Interviewer: Which surface of the target, alkyl hydroperoxide reductase C, does this minibinder cover? Here are the sequences.

Target: MLGVGSQLPPFEITGVKPGFQAQEEGGQSAFETLTEASFPGKWKIIFFYPKDFTFVCPTEIAEFARLSKEFADRDAVVLGGSTDNEFCKLAWRRSHVDLHKLPIWQFADTKGTLVDGLGVRSPEGVAYRYTFIVDPQNTIQHVYATNLSVGRSPKDTLRVLDALQTDELCPCNREIGGETLKVA

Starting binder: GGNYETIDVEALDFTPEQKAIMRAANAQFNYLMNQLEELLEKYPSEELLAYIEFFERAAPMLSKYMSADYIKENAENTLEFMEELLEEFRRRQ

In silico complex, binder last:
């Protein structure tokens, strides 16, 4: 498993664009091949879930989506995905009320290049529930994972992204907008 | 004619009226799954197979975390999508 300070490895996955409910809308495909070179100049929030339509993942995906403007305002792209295929993502958006016209990216890592490159694949072949914050230079700045029974906090992910972007020392328990520490 | 794992209606904390609605939804789900599988057998498609595999996983999971209104709405959305897929893939043939 790659950690803080490592580079985002080479990968090739199928991205499922924000807002799409069908494979093609307005002459545009919902699908796009994504690599480590995608989203130049952007921060990337990459989070994994084991399988599409599992009982913890929809609430987490929906909460990341609820915060999508906050992430976008900080020049961050949010991508949530699994090793399930891209059609599963579309079906999920059509079937689940909280994922309707999902305003964040999803990804299908059917080849496993991203899950294996980051080292987060379980013995069952699905991804562990890891979350990564990756800076514009593709350096991993934050990684966390939690037991399956506990939902992750997209609000805390946003807090950490905000702190990383201050370019200053941040004290413990700092909230967004709180004071930083000056380096002497 | 397969028997697909669906929402366990009798385990739900629903009114008798809500349970009747969900039993009808389960019946329609089974009907549409059989129609989609018959179509897949006649006209193999990786895309259609992916949708069928998704529906098989989705149905039993709908009841676990949602209020009665959410379960009903998600079931209706799923059935509507299944009907649209059936029409679309028949049209492609």
């Amino acid at each position: 498993m790659l950690g803080v300070g490592s580079q985002l490895p080479p990968f090739e996955i199928t991205g499922v664009k924000p807002g799409f409910q069908a494979q093609e809308e307005g002459g545009q495909s919902a699908f796009e091949t994504l690599t480590e070179a995608s989203f130049p100049g952007k921060w990337k929030i990459i989070f994994f879930y084991p399988k599409d339509f599992t009982f913890v993942c929809p609430t987490e995906i929906a909460e990341f989506a609820r915060l999508s403007k906050e992430f976008a305002d900080r020049d961050a792209v949010v991508l949530g995905g699994s090793t399930d295929n891209e059609f599963c993502k579309l079906a999920w958006r059509r079937s689940h009320v909280d994922l309707h016209k999902l305003p964040i990216w999803q990804f299908a890592d059917t080849k496993g290049t991203l899950v294996d490159g980051l080292g987060v694949r379980s013995p069952e072949g699905v991804a562990y529930r890891y979350t990564f914050i990756v800076d514009p230079q593709n350096t991993i700045q934050h990684v966390y994972a939690t037991n399956l029974s506990v939902g992750r906090s997209p609000k805390d992910t946003l807090r950490v992204l905000d702190a990383l972007q201050t370019d200053e020392l941040c004290p413990c328990n700092r909230e967004i907008g709180g004071e930083t520490l000056k380096v002497a | 004619g397969g028997n697909y794992e669906t929402i366990d209606v009798e385990a739900l904390d629903f009114t008798p009226e809500q349970k009747a609605i969900m039993r009808a939804a389960n019946a329609q789900f089974n009907y549409l799954m059989n129609q989609l599988e018959e179509l897949l057998e006649k006209y193999p498609s990786e895309e259609l197979l992916a949708y069928i595999e998704f529906f098989e996983r989705a149905a039993p999971m709908l009841s676990k975390y949602m209020s009665a209104d959410y379960i009903k709405e998600n079931a209706e959305n799923t059935l509507e999508f299944m009907e649209e897929l059936l029409e679309e893939f028949r049209r492609r043939q």

Designer: It covers a target helix running from F87 to S95, plus neighbouring loops bearing F53, F55 and V97, mainly using its own second and third helices. All structures and outcomes here are computed predictions, not assay measurements.

Interviewer: How does the mutant Y70K/F81H compare with the start?

Designer: It is predicted to bind better and becomes the current lead. Both edits lie in the third helix. K70 keeps the contact with target V97 and adds a salt bridge to target D98, while H81, like the phenylalanine, rests against target A91 and R94. The charge pair is a plausible cause, though this mutant doesn't separate the edits.

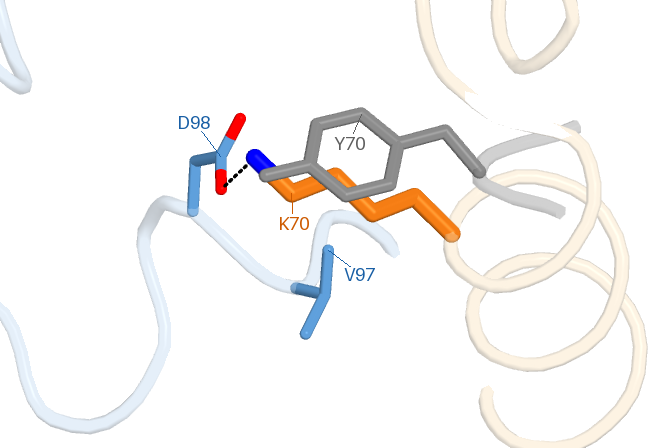
Y70K beside target V97 and D98, with the old side chain gray, the new one orange and target residues blue. These views use one predicted model apiece and draw its polar contacts as dashes; only those that persist from model to model count as bonds in the text.

Interviewer: What about N77L, in the same helix?

Designer: It is predicted to be very damaging. The asparagine sits against target S95, but the mutant has no reliable modelled placement, so contacts cannot explain the loss.

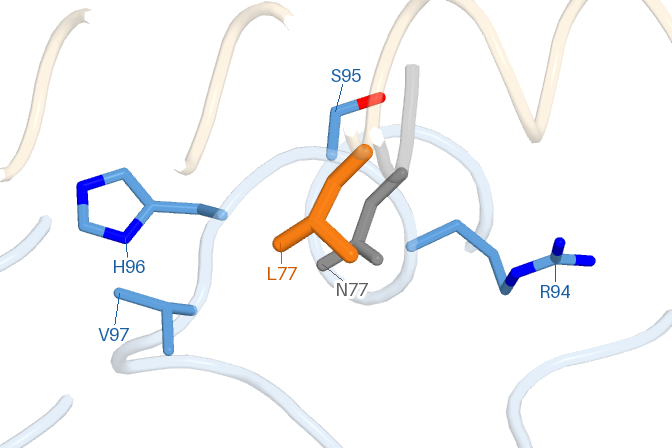
N77L with target R94, S95, H96 and V97.

Interviewer: And E73K, one turn earlier?

Designer: That is predicted to boost binding, and it joins the current lead. Either side chain touches target V97, so the contacts offer no reason. Perhaps a positive charge is more comfortable near the target's acidic D98.

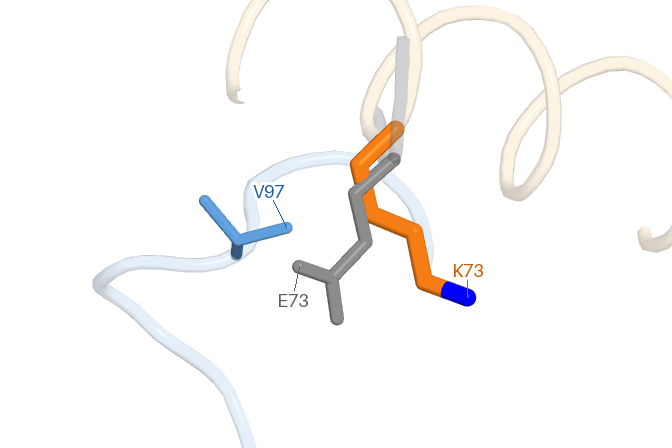
E73K beside target V97.

Interviewer: What does F54Y/A58L do in the second helix?

Designer: It gives a far poorer predicted binder. Binder F54 nestles among target F53, C88, A91, W92 and S95. Tyrosine keeps most of that and hydrogen bonds to target S95 and the A91 backbone. Binder A58 fits against target F53, whereas leucine only grazes it and S95. The site may lack room for extra bulk, but either edit could be responsible.

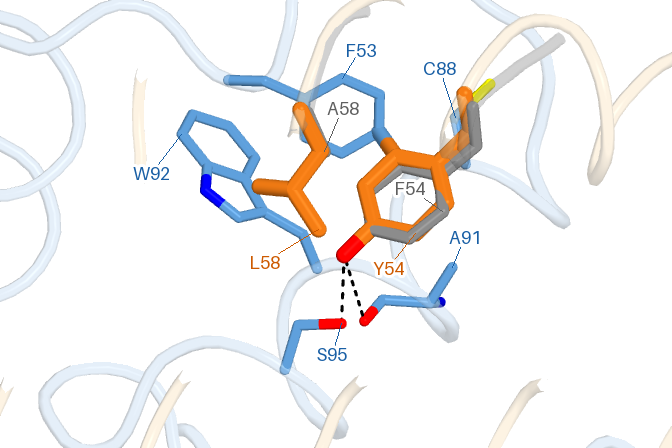
F54Y/A58L among target F53, C88, A91, W92 and S95.

Interviewer: How does N77L fare now that the binder carries K73?

Designer: It is predicted to bind worse than the current lead. Leucine reaches target V97 as well as S95, and binder N74 gains contact with target H96. Those additions don't account for the decline.

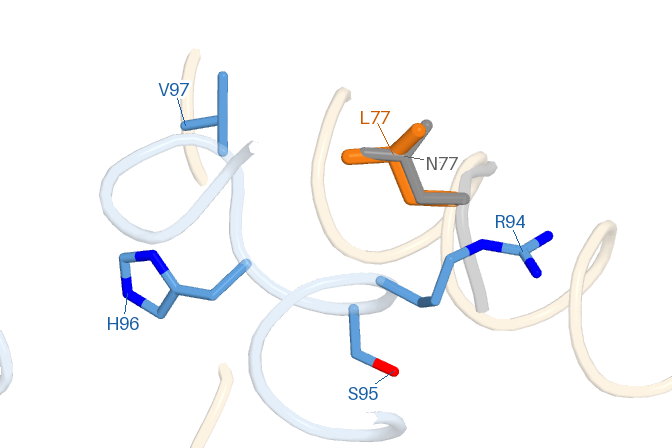
N77L near target R94 through V97.

Interviewer: And the pair K70Y/N77L?

Designer: It is predicted to diminish binding sharply. L77 again touches target S95 and V97. Y70 lies along target H96, V97 and D98 and forms hydrogen bonds, but the D98 salt bridge goes, as does a hydrogen bond from binder T78 to target S95. Since the drop exceeds that of N77L alone, lysine seems to suit position 70 better, probably through its charge.

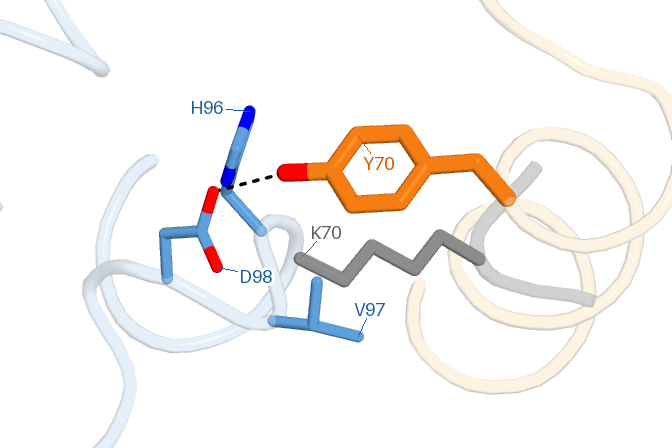
K70Y beside target H96, V97 and D98.

Interviewer: What happens with E84N, farther along the third helix?

Designer: The edit is predicted to be deleterious. Glutamate forms a salt bridge with target R94, which the shorter, uncharged asparagine hardly reaches. Losing that attraction is the likely cost.

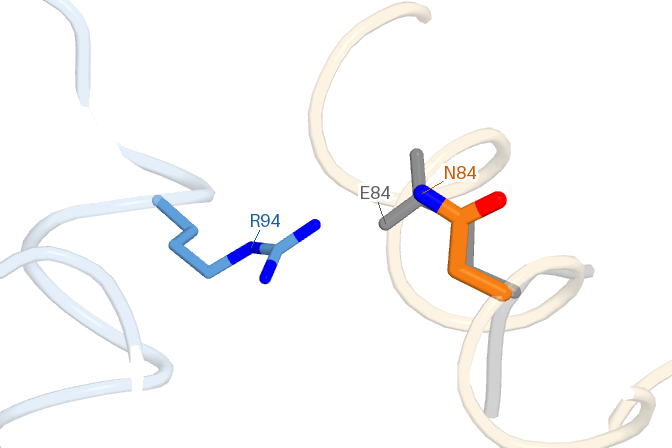
E84N beside target R94.

Interviewer: What about H81N?

Designer: This mutant is a poorer predicted binder. Histidine rests on target A91 and R94, while asparagine hydrogen bonds to target R94, S95 and the A91 backbone. Meanwhile, binder E84 loses its salt bridge and binder A50 leaves target F87. The new bonds apparently don't compensate, perhaps because polar groups must give up water to form them.

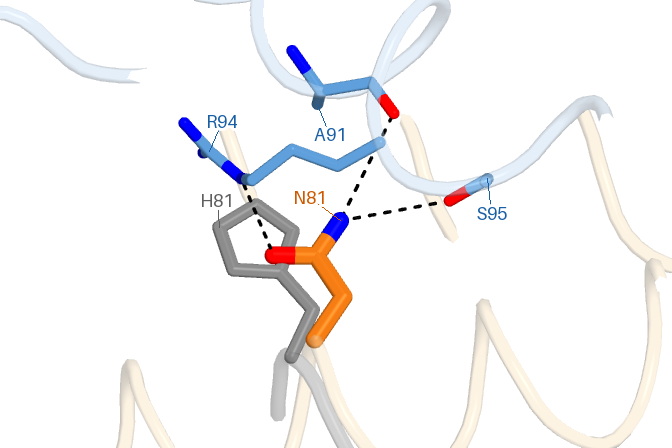
H81N with target A91, R94 and S95.

Interviewer: Back in the second helix, how does Y51V/F54W do?

Designer: It is predicted to bind much worse. Binder Y51 covers target F87 and A91, but valine only brushes F87, and binder A50 loses that contact too. Tryptophan keeps the same target neighbours as phenylalanine. Lost coverage at 51, crowding at 54, or both could explain it.

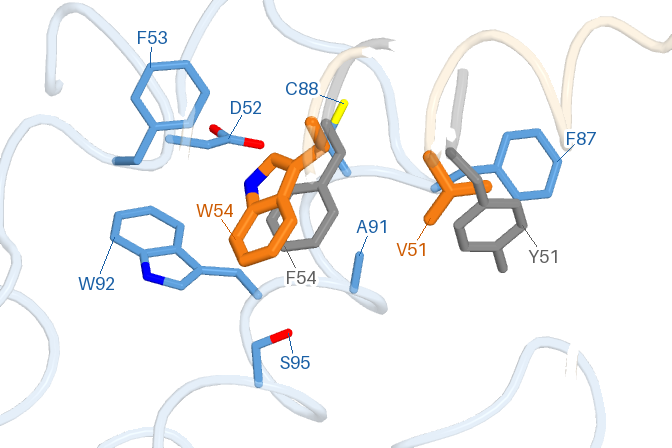
Y51V/F54W with target residues including F53, F87, A91 and W92.

Interviewer: And Y51F/M66Q?

Designer: Together they are predicted to diminish binding. F51 still covers target F87 and A91. In the binder's loop, glutamine replaces methionine's packing against target H96 with a hydrogen bond. That trade may be unfavourable, or the tyrosine hydroxyl may matter in a way the contacts don't show.

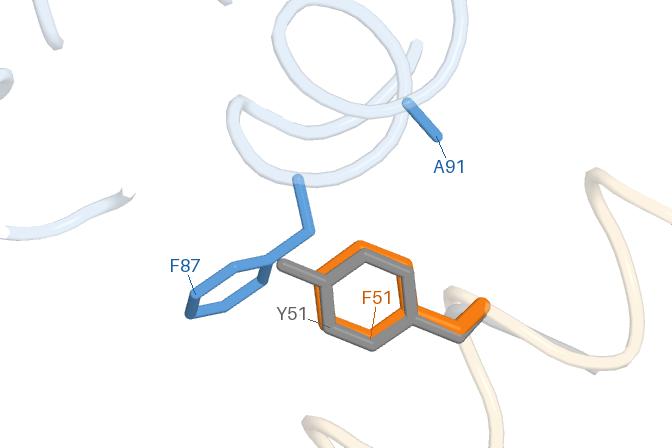
Y51F beside target F87 and A91.

Interviewer: What does F54L do by itself?

Designer: It is predicted to be strongly deleterious. Leucine retains target F53 and C88 but loses A91, W92 and S95, and binder A50 comes away from target F87. Being hydrophobic seems insufficient here, as the pocket appears to need the breadth of a phenyl ring.

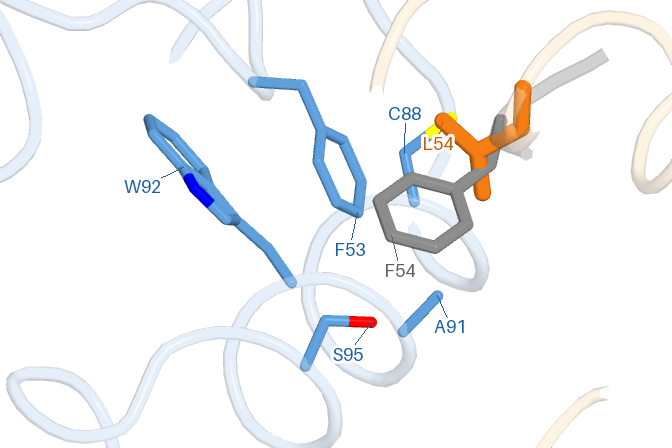
F54L among target F53, C88, A91, W92 and S95.

Interviewer: How about K64V, in the binder's loop?

Designer: It is predicted to be neutral, so the current lead keeps its lysine. That residue has no lasting target contact, whereas valine meets target F55, and binder M61 picks up target T54. These contacts may be too peripheral to matter.

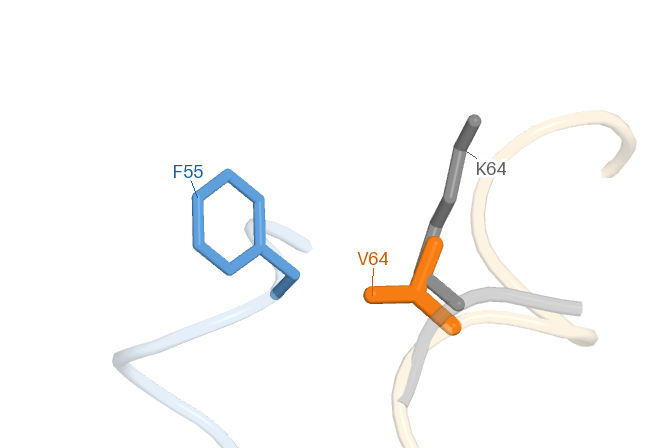
K64V beside target F55.

Interviewer: What is the prediction for Y51V/K70N?

Designer: It is a much poorer predicted binder, with no dependable bound arrangement to inspect. The edits remove both the ring covering target F87 and A91 and the charge paired with target D98, and I can't apportion the loss between them.

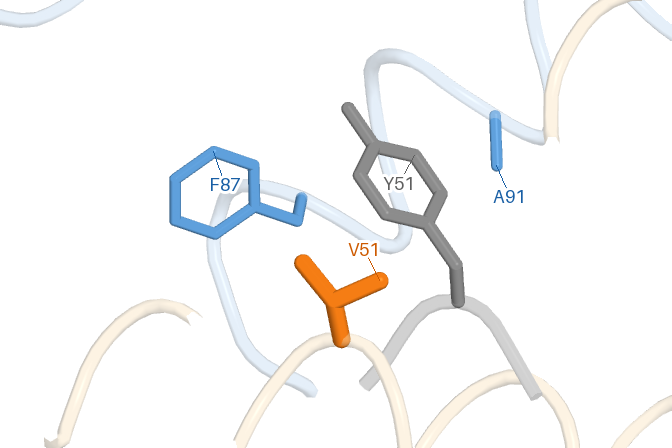
Y51V with target F87 and A91.

Interviewer: And for N77L/H81F?

Designer: The pair is predicted to be advantageous, and both edits enter the current lead. L77 spans target S95 and V97, and the restored F81 takes over histidine's contacts with target A91 and R94. Binder N74 replaces M66 against target H96, and binder T78 loses its hydrogen bond to target S95. Leucine is unfavourable in every mutant carrying H81, so it may need a hydrophobic neighbour one turn away. Without H81F alone, though, I can't exclude that phenylalanine supplies the whole gain.

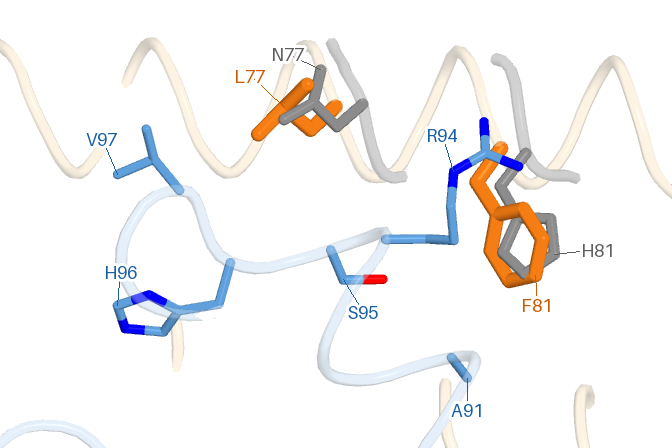
N77L/H81F with target A91, R94, S95, H96 and V97.

Interviewer: What about F55Y, in the binder's second helix?

Designer: It is predicted to be beneficial and is carried forward. Phenylalanine only skims target S95, while tyrosine hydrogen bonds to it and presses against target A91, although binder F54 loses its own contact with that serine. The hydroxyl plausibly gives the serine a polar partner without sacrificing the ring.

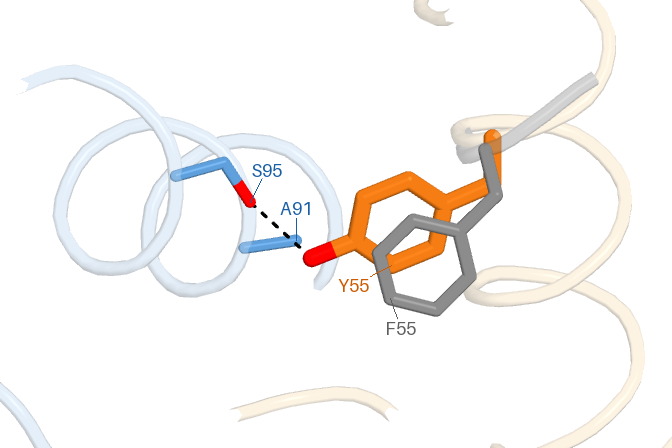
Binder edit F55Y beside target A91 and S95.

Interviewer: How does S63G fare?

Designer: It is predicted to be tolerated, with about the same binding, and is not kept. Neither residue at this loop position makes steady contact with the target, which fits the result.

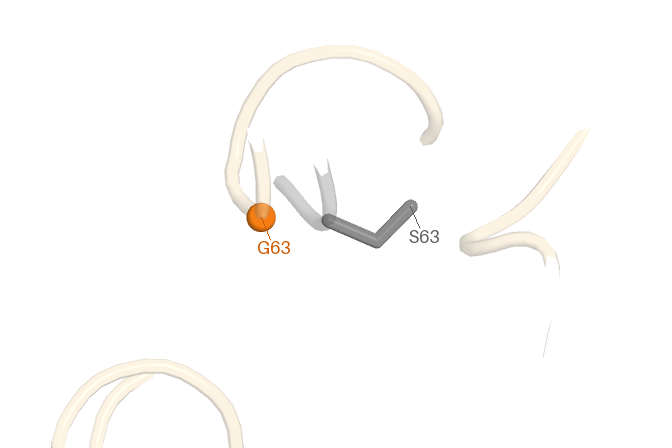
S63G, with no target residue near enough to show.

Interviewer: And Y65R/E84M?

Designer: That mutant is predicted to bind worse. The binder's loop tyrosine leans on target F55, whereas arginine finds no stable target partner. Methionine touches target R94 but cannot form glutamate's salt bridge. E84N suggests that losing the charge contributes, leaving the share of Y65R uncertain.

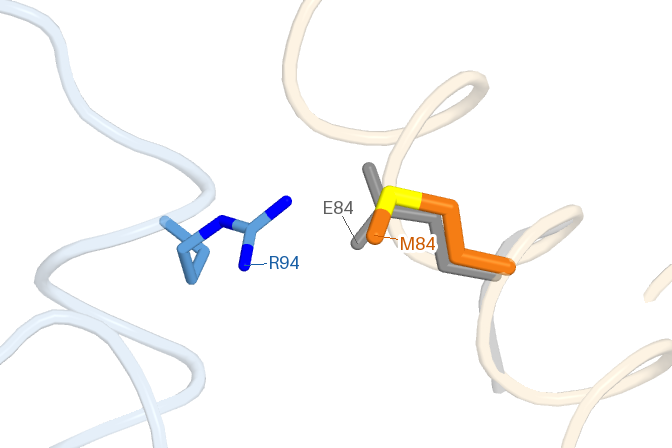
E84M beside target R94.

Interviewer: Which design ranks highest overall?

Designer: The one carrying F55Y/Y70K/E73K/N77L, with position 81 back at phenylalanine. It is predicted to bind far better than the start, and its interface is modelled with confidence.

Its sequence is: GGNYETIDVEALDFTPEQKAIMRAANAQFNYLMNQLEELLEKYPSEELLAYIEFYERAAPMLSKYMSADKIKKNAELTLEFMEELLEEFRRRQ

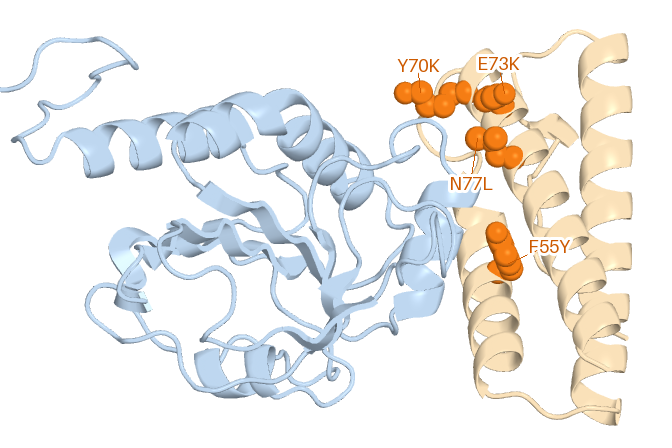
The whole final complex, with the target pale blue, the binder pale orange and side chains that differ from the start as orange spheres.

Interviewer: So what does this target want from a binder?

Designer: The predictions favor an aromatic centre on the binder's second helix: phenylalanine at 54 in the pocket of target F53, C88, A91 and W92, tyrosine at 51 over target F87, and tyrosine at 55 bonding to target S95. Alongside, the binder's small A58 fits against target F53, and its loop Y65 meets target F55.

On the third helix, they favor lysine at 70 for target D98, another lysine at 73, and glutamate at 84 for target R94. Between those charges, they favor leucine at 77 together with phenylalanine at 81.

They argue against shrinking the ring at 54, breaking either of those salt bridges, placing asparagine at 81, or combining L77 with H81. Valine at 51 and extra bulk at 54 or 58 also look risky, though that evidence comes only from paired edits.